The target is a GntR family regulatory protein from Micromonosporaceae.

Target sequence: MPAKPKWAQLADHLRGQIASGELAPGDKLPSTAQLCQEHGVSTIVVRQAIFALRTEGLVEGVQGVGVFVAERPES

Starting nanobody, numbered sequentially like the target: QVQLVESGGGLVQAGGSLRLSCAASGSLSDLQFIGWYRQAPGKQRDFLAVITSGGSTSYADSVKGRFTISRDNAKNTAYLQMNSLKVEDTAVYYCAADEKRNPLTVYWGQGTQVTVSS

Here is the predicted structure of the unmutated complex.
């Protein structure tokens, strides 16, 4: 079977950190540059993973500041 | 600021087809990702499909082979072609996008209802 896309693998990893509480509500995610470096992926891969998490309501972006775990995830 | 407007929803019999449109107020070429989602009453919003500015696509397993996402930059519109529709596809369908220049903001449409009757 074809390998899971890198963006989906990164999204799963971050989703897992949020579910476990390693990244708690209100925590800032690593920057795009840090995620690229830590995971060996391109900026576009990181952006697609973050887009997926944002559309799921798990994270929120703050323009000029960064991406944060949503304070009130699914109730 | 980008505004997205979905259209093309409606009532359709099972086995039928619909094409949804997501019209953008700005240039579609300024968007990096455009995705389609749906939410049935009492359920969480489900990912369906995403297309990149470069044309790469990804689909949820539940719709792979039945749904096709596409984009037409000349018309500033993205599409979701839905074939072989089933009653369980009944939902409000949303498009969402981000800008290449402003990746931290996700823009959502207001949704279009799709109802599949047996």
């Amino acid at each position: 079977m074809p390998a899971k896309p890198k963006w989906a693998q990164l999204a799963d990893h971050l989703r897992g950190q949020i579910a476990s509480g390693e990244l708690a509500p209100g925590d800032k995610l690593p920057s795009t540059a840090q995620l690229c470096q830590e995971h060996g992926v391109s900026t576009i891969v990181v952006r697609q993973a973050i887009f997926a998490l944002r559309t799921e309501g798990l994270v929120e972006g703050v323009q000029g500041v960064g991406v944060f775990v949503a304070e009130r995830p699914e109730s | 600021q980008v505004q997205l407007v979905e259209s093309g929803g409606g009532l359709v019999q099972a086995g039928g087809s619909l094409r949804l449109s997501c019209a953008a107020s700005g240039s579609l070429s300024d968007l990096q990702f455009i995705g389609w989602y749906r939410q049935a009453p009492g359920k969480q919003r489900d990912f369906l499909a995403v297309i990149t500015s470069g044309g790469s696509t990804s689909y949820a397993d539940s719709v792979k082979g039945r749904f096709t996402i596409s984009r037409d930059n000349a018309k500033n519109t993205a599409y979701l072609q839905m074939n072989s529709l089933k009653v369980e596809d009944t939902a409000v369908y949303y498009c969402a996008a981000d800008e290449k220049r402003n990746p931290l903001t996700v823009y959502w449409g207001q949704g279009t209802q799709v109802t599949v009757s047996s």

All structures and binding effects described here, however plausible, are computed predictions and have not been measured.

## Trial 1

For binding the target, F33W with V50M is predicted to be strongly detrimental. In the incumbent, initially the starting nanobody, F33 of CDR1 rests against target R47, Q48 and F51, while V50 of CDR2 grazes the latter two. The variant has no reliable pose. Both replacements are larger and may crowd this patch.

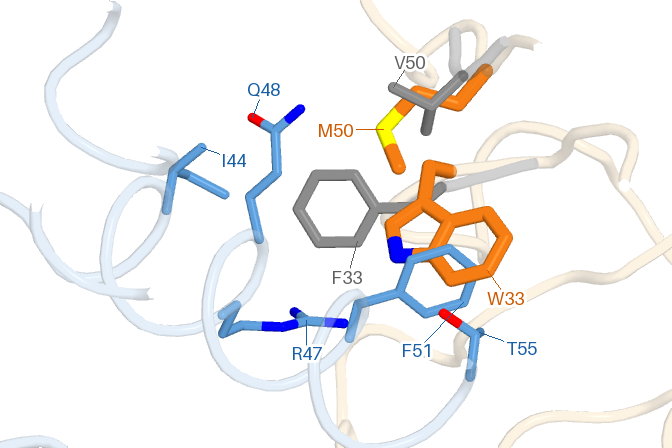
F33W and V50M, overlaid on the incumbent's pose near target R47, Q48 and F51, with old side chains gray, new ones orange and target residues blue. In every panel, a dashed line is a polar contact in that particular model; the discussion ignores those that don't recur across predictions.

## Trial 2

The Q32E, D98N variant looks like a far better binder than the incumbent in the prediction. In CDR1, Q32 lies against target I44 and R47; E32 gives up I44 but forms a salt bridge with R47. In CDR3, N98 loses the bridge that D98 made to that arginine and keeps its contact with target F51. Binder L104 gains target V67, while binder E99 loses a backbone hydrogen bond to target R47.

The arginine may be better served by an acid in CDR1, although neither substitution is tested alone. Both are carried forward.

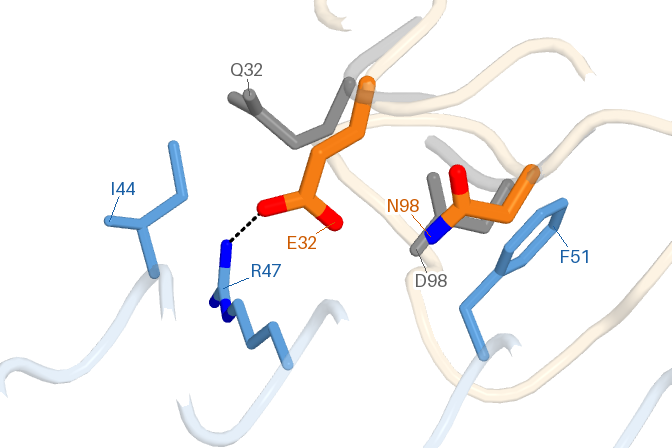
Q32E and D98N with target I44, R47 and F51.

## Trial 3

Following F33L and L104R, the nanobody is expected to bind much less tightly. Incumbent F33 covers target I44, R47, Q48 and F51. L104, in CDR3, lies against target G61 and V67 and makes a backbone hydrogen bond to target R54. No dependable pose emerges, perhaps because an aromatic ring is removed at one site and charge enters a nonpolar contact at the other.

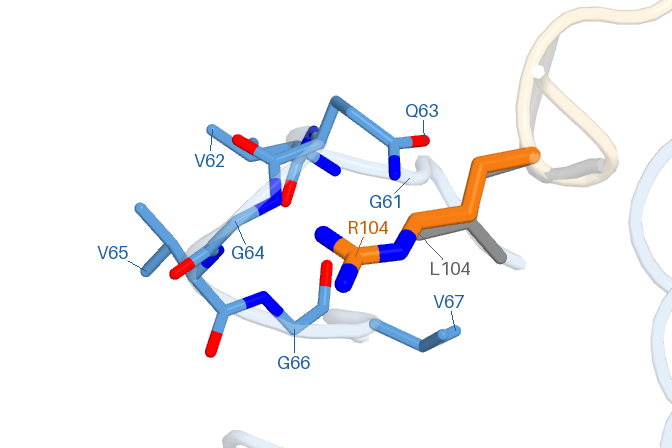
L104R, overlaid on the incumbent's pose beside target G61 through V67.

## Trial 4

The predicted outcome for R101D with N102R, relative to the incumbent, is a gain. In CDR3, R101 has no persistent target contact, whereas D101 brushes target Q63, as position 102 does both before and after. Framework Y37 loses its hydrogen bond to target T55. These contacts do not explain the improvement. Both substitutions join the incumbent.

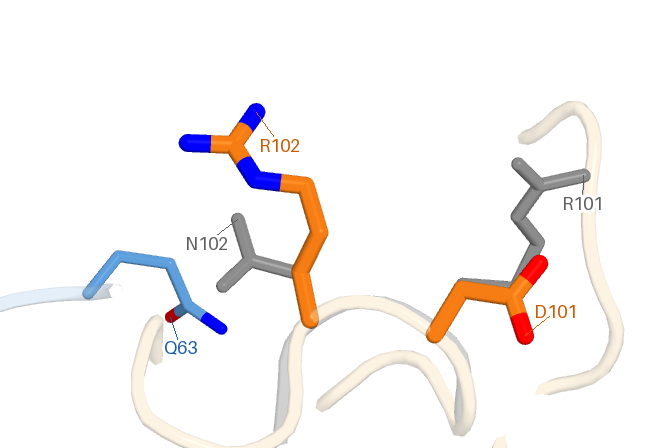
R101D and N102R near target Q63.

## Trial 5

As far as binding goes, L104I with T105P is computed to be highly detrimental. I104 retains leucine's contact with target G61 but loses V67, and the neighboring P105 only skims target Q63, as threonine did. Isoleucine branches closer to the backbone and proline restricts it, so either could disturb the fit of CDR3.

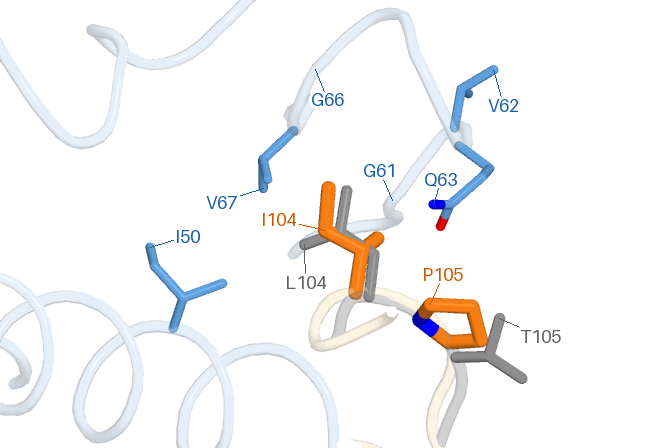
L104I and T105P with target G61, Q63 and V67.

## Trial 6

The A97F, N98I variant is modelled as a much worse binder than the incumbent. Of these CDR3 residues, A97 just reaches target F51 and N98 sits against it. The variant cannot be placed with confidence. Added hydrophobic bulk might seem suited to a phenylalanine, but there may be no room for it.

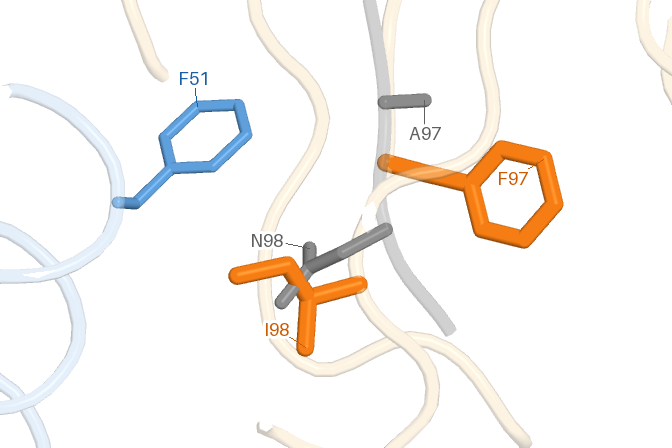
A97F and N98I beside target F51.

## Trial 7

After E32L and V106R, binding is predicted to be far weaker. Leucine cannot reproduce the salt bridge from E32 to target R47. V106, in CDR3, lies against target F51 and R54, where an arginine would bring like charges together. The pose is uncertain, so both explanations are inferences from the incumbent.

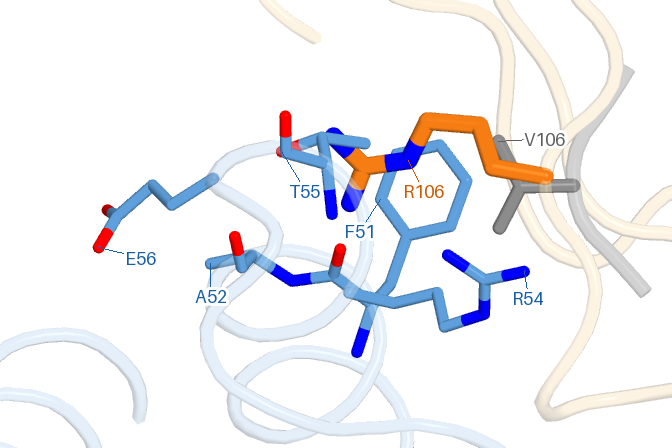
V106R, overlaid on the incumbent's pose near target F51, R54 and T55.

## Trial 8

Against the incumbent, E32D with T57P yields a predicted gain. The shorter D32 keeps the salt bridge to target R47 without glutamate's additional packing. Position 57, in CDR2, makes no lasting target contact as either residue. Binder V50 gains contact with target F51, and binder P103 leaves target R47.

A shorter acid and a proline could each reduce flexibility, but the contacts do not establish a cause. Both are carried forward.

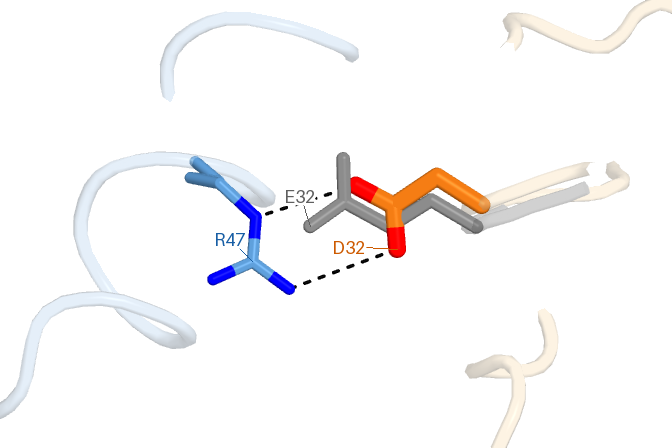
E32D with target R47.

## Trial 9

For target binding, A96I with N98K is expected to be severely detrimental. In CDR3, A96 lightly touches target F51 and T55, and N98 rests on F51. No trustworthy pose is found. Isoleucine may overfill a small space, and lysine would add positive charge near target R47 and R54.

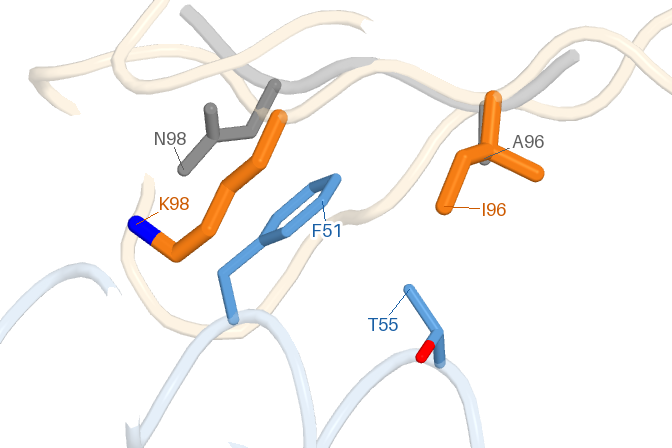
A96I and N98K, overlaid on the incumbent's pose at target F51 and T55.

## Trial 10

The T52S, A96L variant looks like a far worse binder in the model. L96 makes fuller contact with target F51 and T55 than alanine does, while S52 in CDR2, lacking threonine's methyl group, nearly loses target I44. Framework R45 loses its hydrogen bond to the backbone of target T55, and binder F47 and V50 both leave target W7. The larger leucine may gain local contact by displacing the surrounding interface.

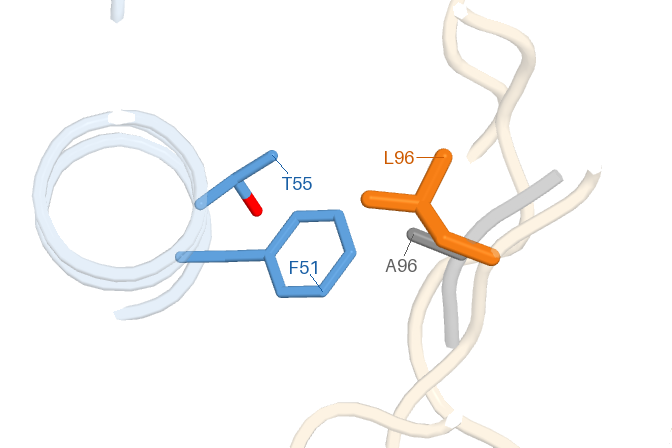
A96L with target F51 and T55.

## Trial 11

Following F33V and L104Y, the nanobody is predicted to bind far less tightly. V33 keeps target F51 but no longer reaches I44, R47 or Q48. Y104 preserves leucine's contacts and adds target G66. Binder D32 gains packing with target R47 and binder T52 a hydrogen bond to target Q48, while binder V50 leaves target F51. The additions apparently do not compensate for the coverage lost at position 33.

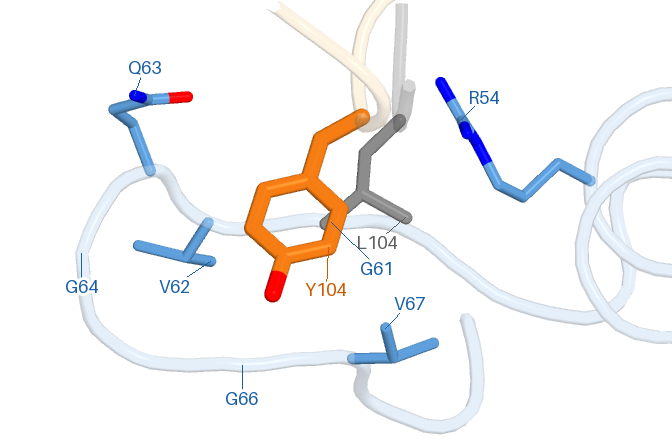
L104Y with target R54, G61, G66 and V67.

## Trial 12

The computed outcome for V50S with N98D is a large loss. Binder V50 lies against target W7 and F51; serine exchanges these nonpolar contacts for a hydrogen bond to target Q48. D98 keeps target F51 and adds packing and a salt bridge with R54. Binder R45 loses its bond to target T55, and binder L104 leaves target V67. The new polar interactions may not repay the lost hydrophobic contact.

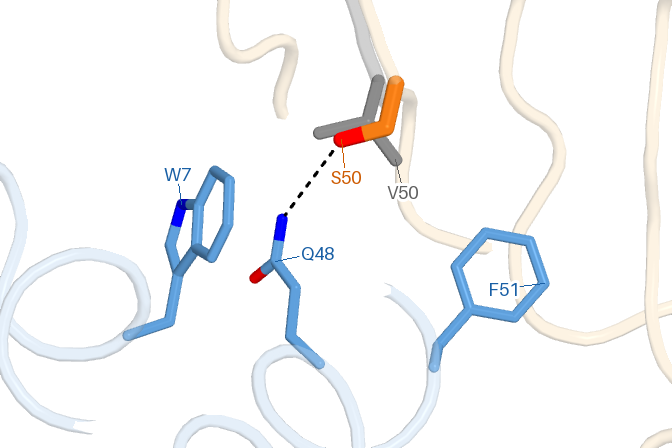
V50S with target W7, Q48 and F51.

## Trial 13

As regards binding, D32V with A97S is predicted to be very detrimental. Valine removes the charge that pairs with target R47, and serine puts a hydroxyl where A97 grazes target F51. The pose is unresolved. As with E32L, losing the acid is a plausible cause, though the accompanying substitution may contribute.

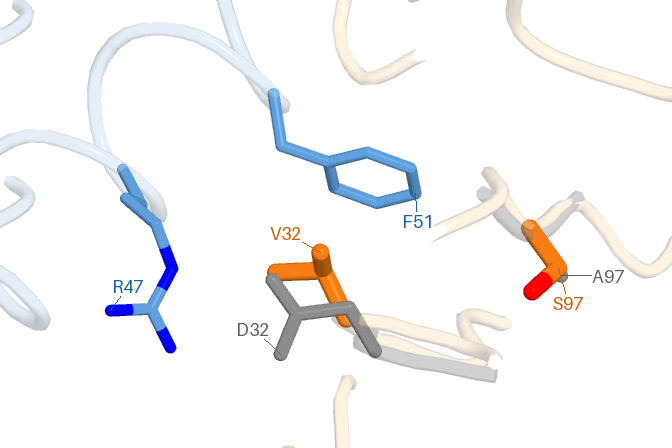
D32V and A97S, overlaid on the incumbent's pose near target R47 and F51.

## Trial 14

The S58N, D101G variant is modelled as a worse binder than the incumbent. In CDR2, N58 preserves serine's hydrogen bond and packing with target W7 and adds a hydrogen bond to target Q48. G101 loses aspartate's faint contact with target Q63. These changes hardly account for the decline, although glycine may loosen CDR3.

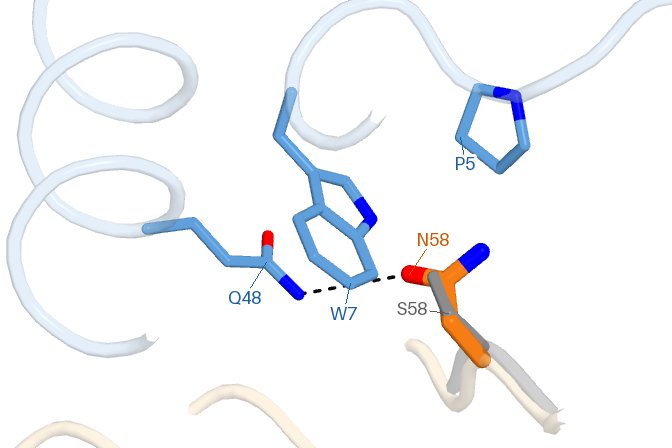
S58N with target P5, W7 and Q48.

## Trial 15

With F33Y and N98G, much weaker binding is expected. Tyrosine adds a hydroxyl to the ring lying across target I44, R47, Q48 and F51, and glycine removes the side chain that meets target F51 from CDR3. The model settles on no convincing pose. Either change could upset the fit around that target ring.

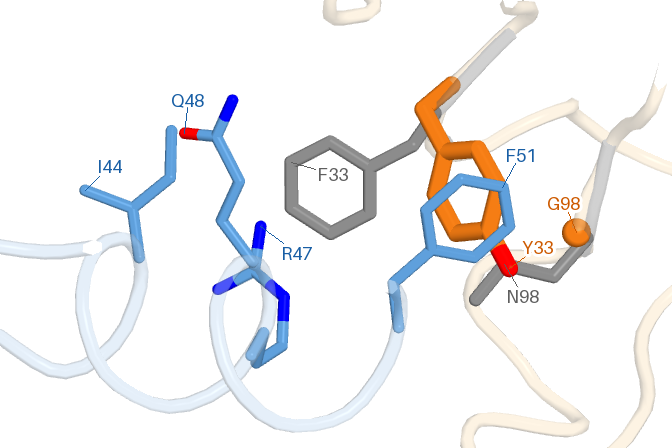
F33Y and N98G, overlaid on the incumbent's pose with target I44, R47, Q48 and F51.

## Trial 16

Relative to the incumbent, S58T with N98D gives a large predicted loss. T58 keeps serine's interactions with target W7, and D98 stays against target F51 while again bridging to R54. Binder P103 gains a backbone hydrogen bond to target R54, binder L104 trades target V67 for V62, and binder F47 leaves target W7. Both variants that restore D98 lose the V67 contact, suggesting that the new bridge draws CDR3 into a less favorable position.

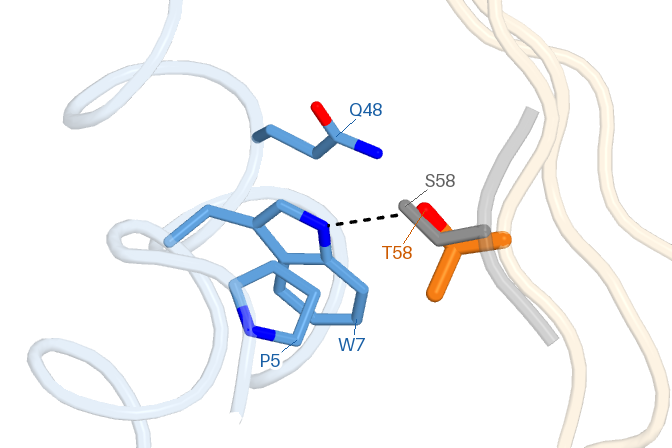
S58T with target P5, W7 and Q48.

## Trial 17

For binding, F33I with L104T is computed to be strongly detrimental. I33 touches the same target residues as phenylalanine. T104 keeps target G61 and the backbone bond to R54, but exchanges V67 for a hydrogen bond to Q63. Binder T52 gains target Q48, and binder V50 loses target F51. Smaller side chains may fill these sites less well even when they reach similar partners.

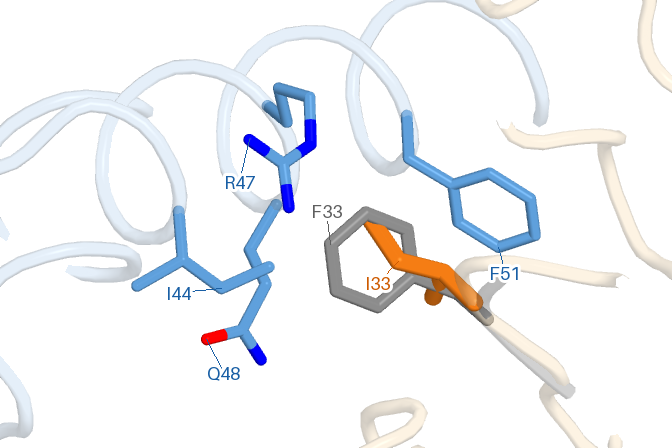
F33I with target I44, R47, Q48 and F51.

## Trial 18

The F33H, S58Y variant looks, by prediction, like a much poorer binder. H33 retains target R47, Q48 and F51 but loses I44. Y58 lies against target P5 and W7 without serine's hydrogen bond. Binder Y37 regains its bond to target T55 and binder T52 meets target Q48. However, binder D32, R45 and F47 lose their respective links to target R47, T55 and W7, which suggests a shift across the interface.

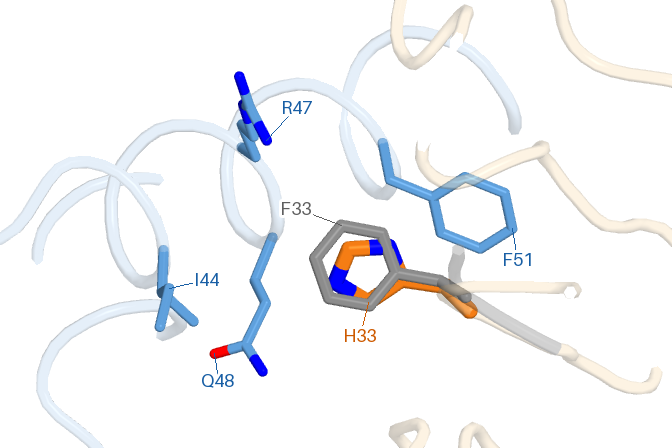
F33H with target I44, R47, Q48 and F51.

## Trial 19

Following F33Y and L104P, the nanobody is predicted to bind far more weakly, and its pose is indeterminate. The tyrosine hydroxyl may again fit poorly where F33 meets target I44, R47, Q48 and F51. Proline lacks both leucine's reach toward target V67 and a backbone NH, so it could also disturb the bond to target R54.

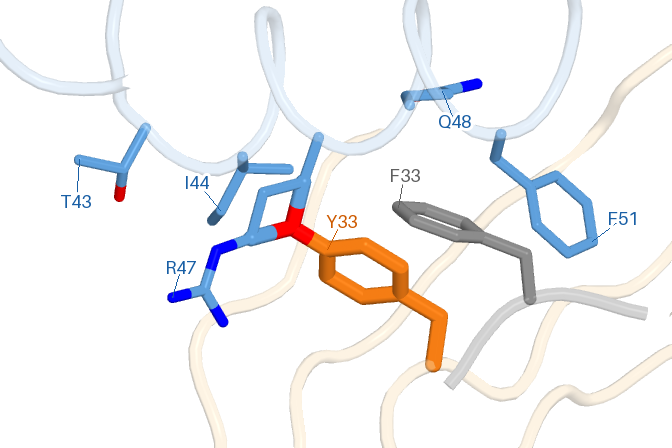
F33Y with target T43, I44, R47, Q48 and F51.

## Final design and target preferences

The best design is that of trial 8, carrying Q32D, T57P, D98N, R101D and N102R. It is predicted to bind far better than the starting nanobody, and its interface is modelled with confidence.

Final sequence: QVQLVESGGGLVQAGGSLRLSCAASGSLSDLDFIGWYRQAPGKQRDFLAVITSGGSPSYADSVKGRFTISRDNAKNTAYLQMNSLKVEDTAVYYCAANEKDRPLTVYWGQGTQVTVSS

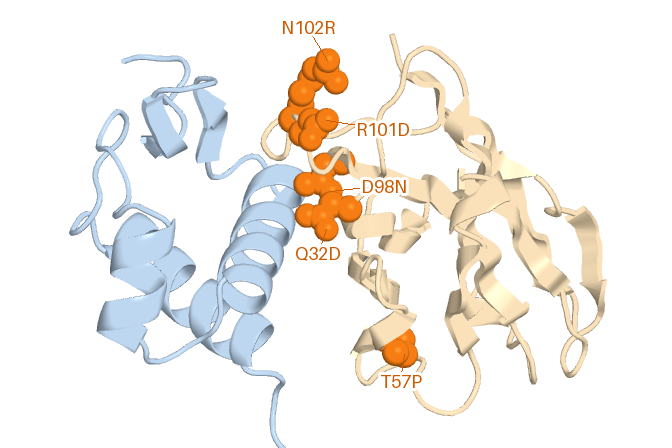
The final complex, with the target pale blue, the binder pale orange and side chains that differ from the start as orange spheres.

Because every trial pairs substitutions, preferences at single positions are inferred. The predictions favor an acid at binder position 32 opposite target R47, and close, largely nonpolar packing around target F51 on the same helix. Binder F33, V50, V106 and the neutral N98 supply that packing, with small alanines at 96 and 97. Every variant that replaces F33 fares much worse, as does every one that replaces L104, which lies against target G61 and V67 and bonds through its backbone to R54.

Around this core, the favored design holds target W7 with binder F47, V50 and a small, hydrogen-bonding S58, target I44 with binder T52, and target T55 with framework Y37, R45 and W108. P57, D101 and R102 come with predicted gains but have no clear contact role.

The predictions argue against removing the acid at 32, adding bulk at 96 or 97, placing charge at 98, or introducing arginine at 104 or 106. They also discourage trading hydrophobic contact for extra hydrogen bonds or salt bridges, since such additions repeatedly appear in variants expected to bind less well.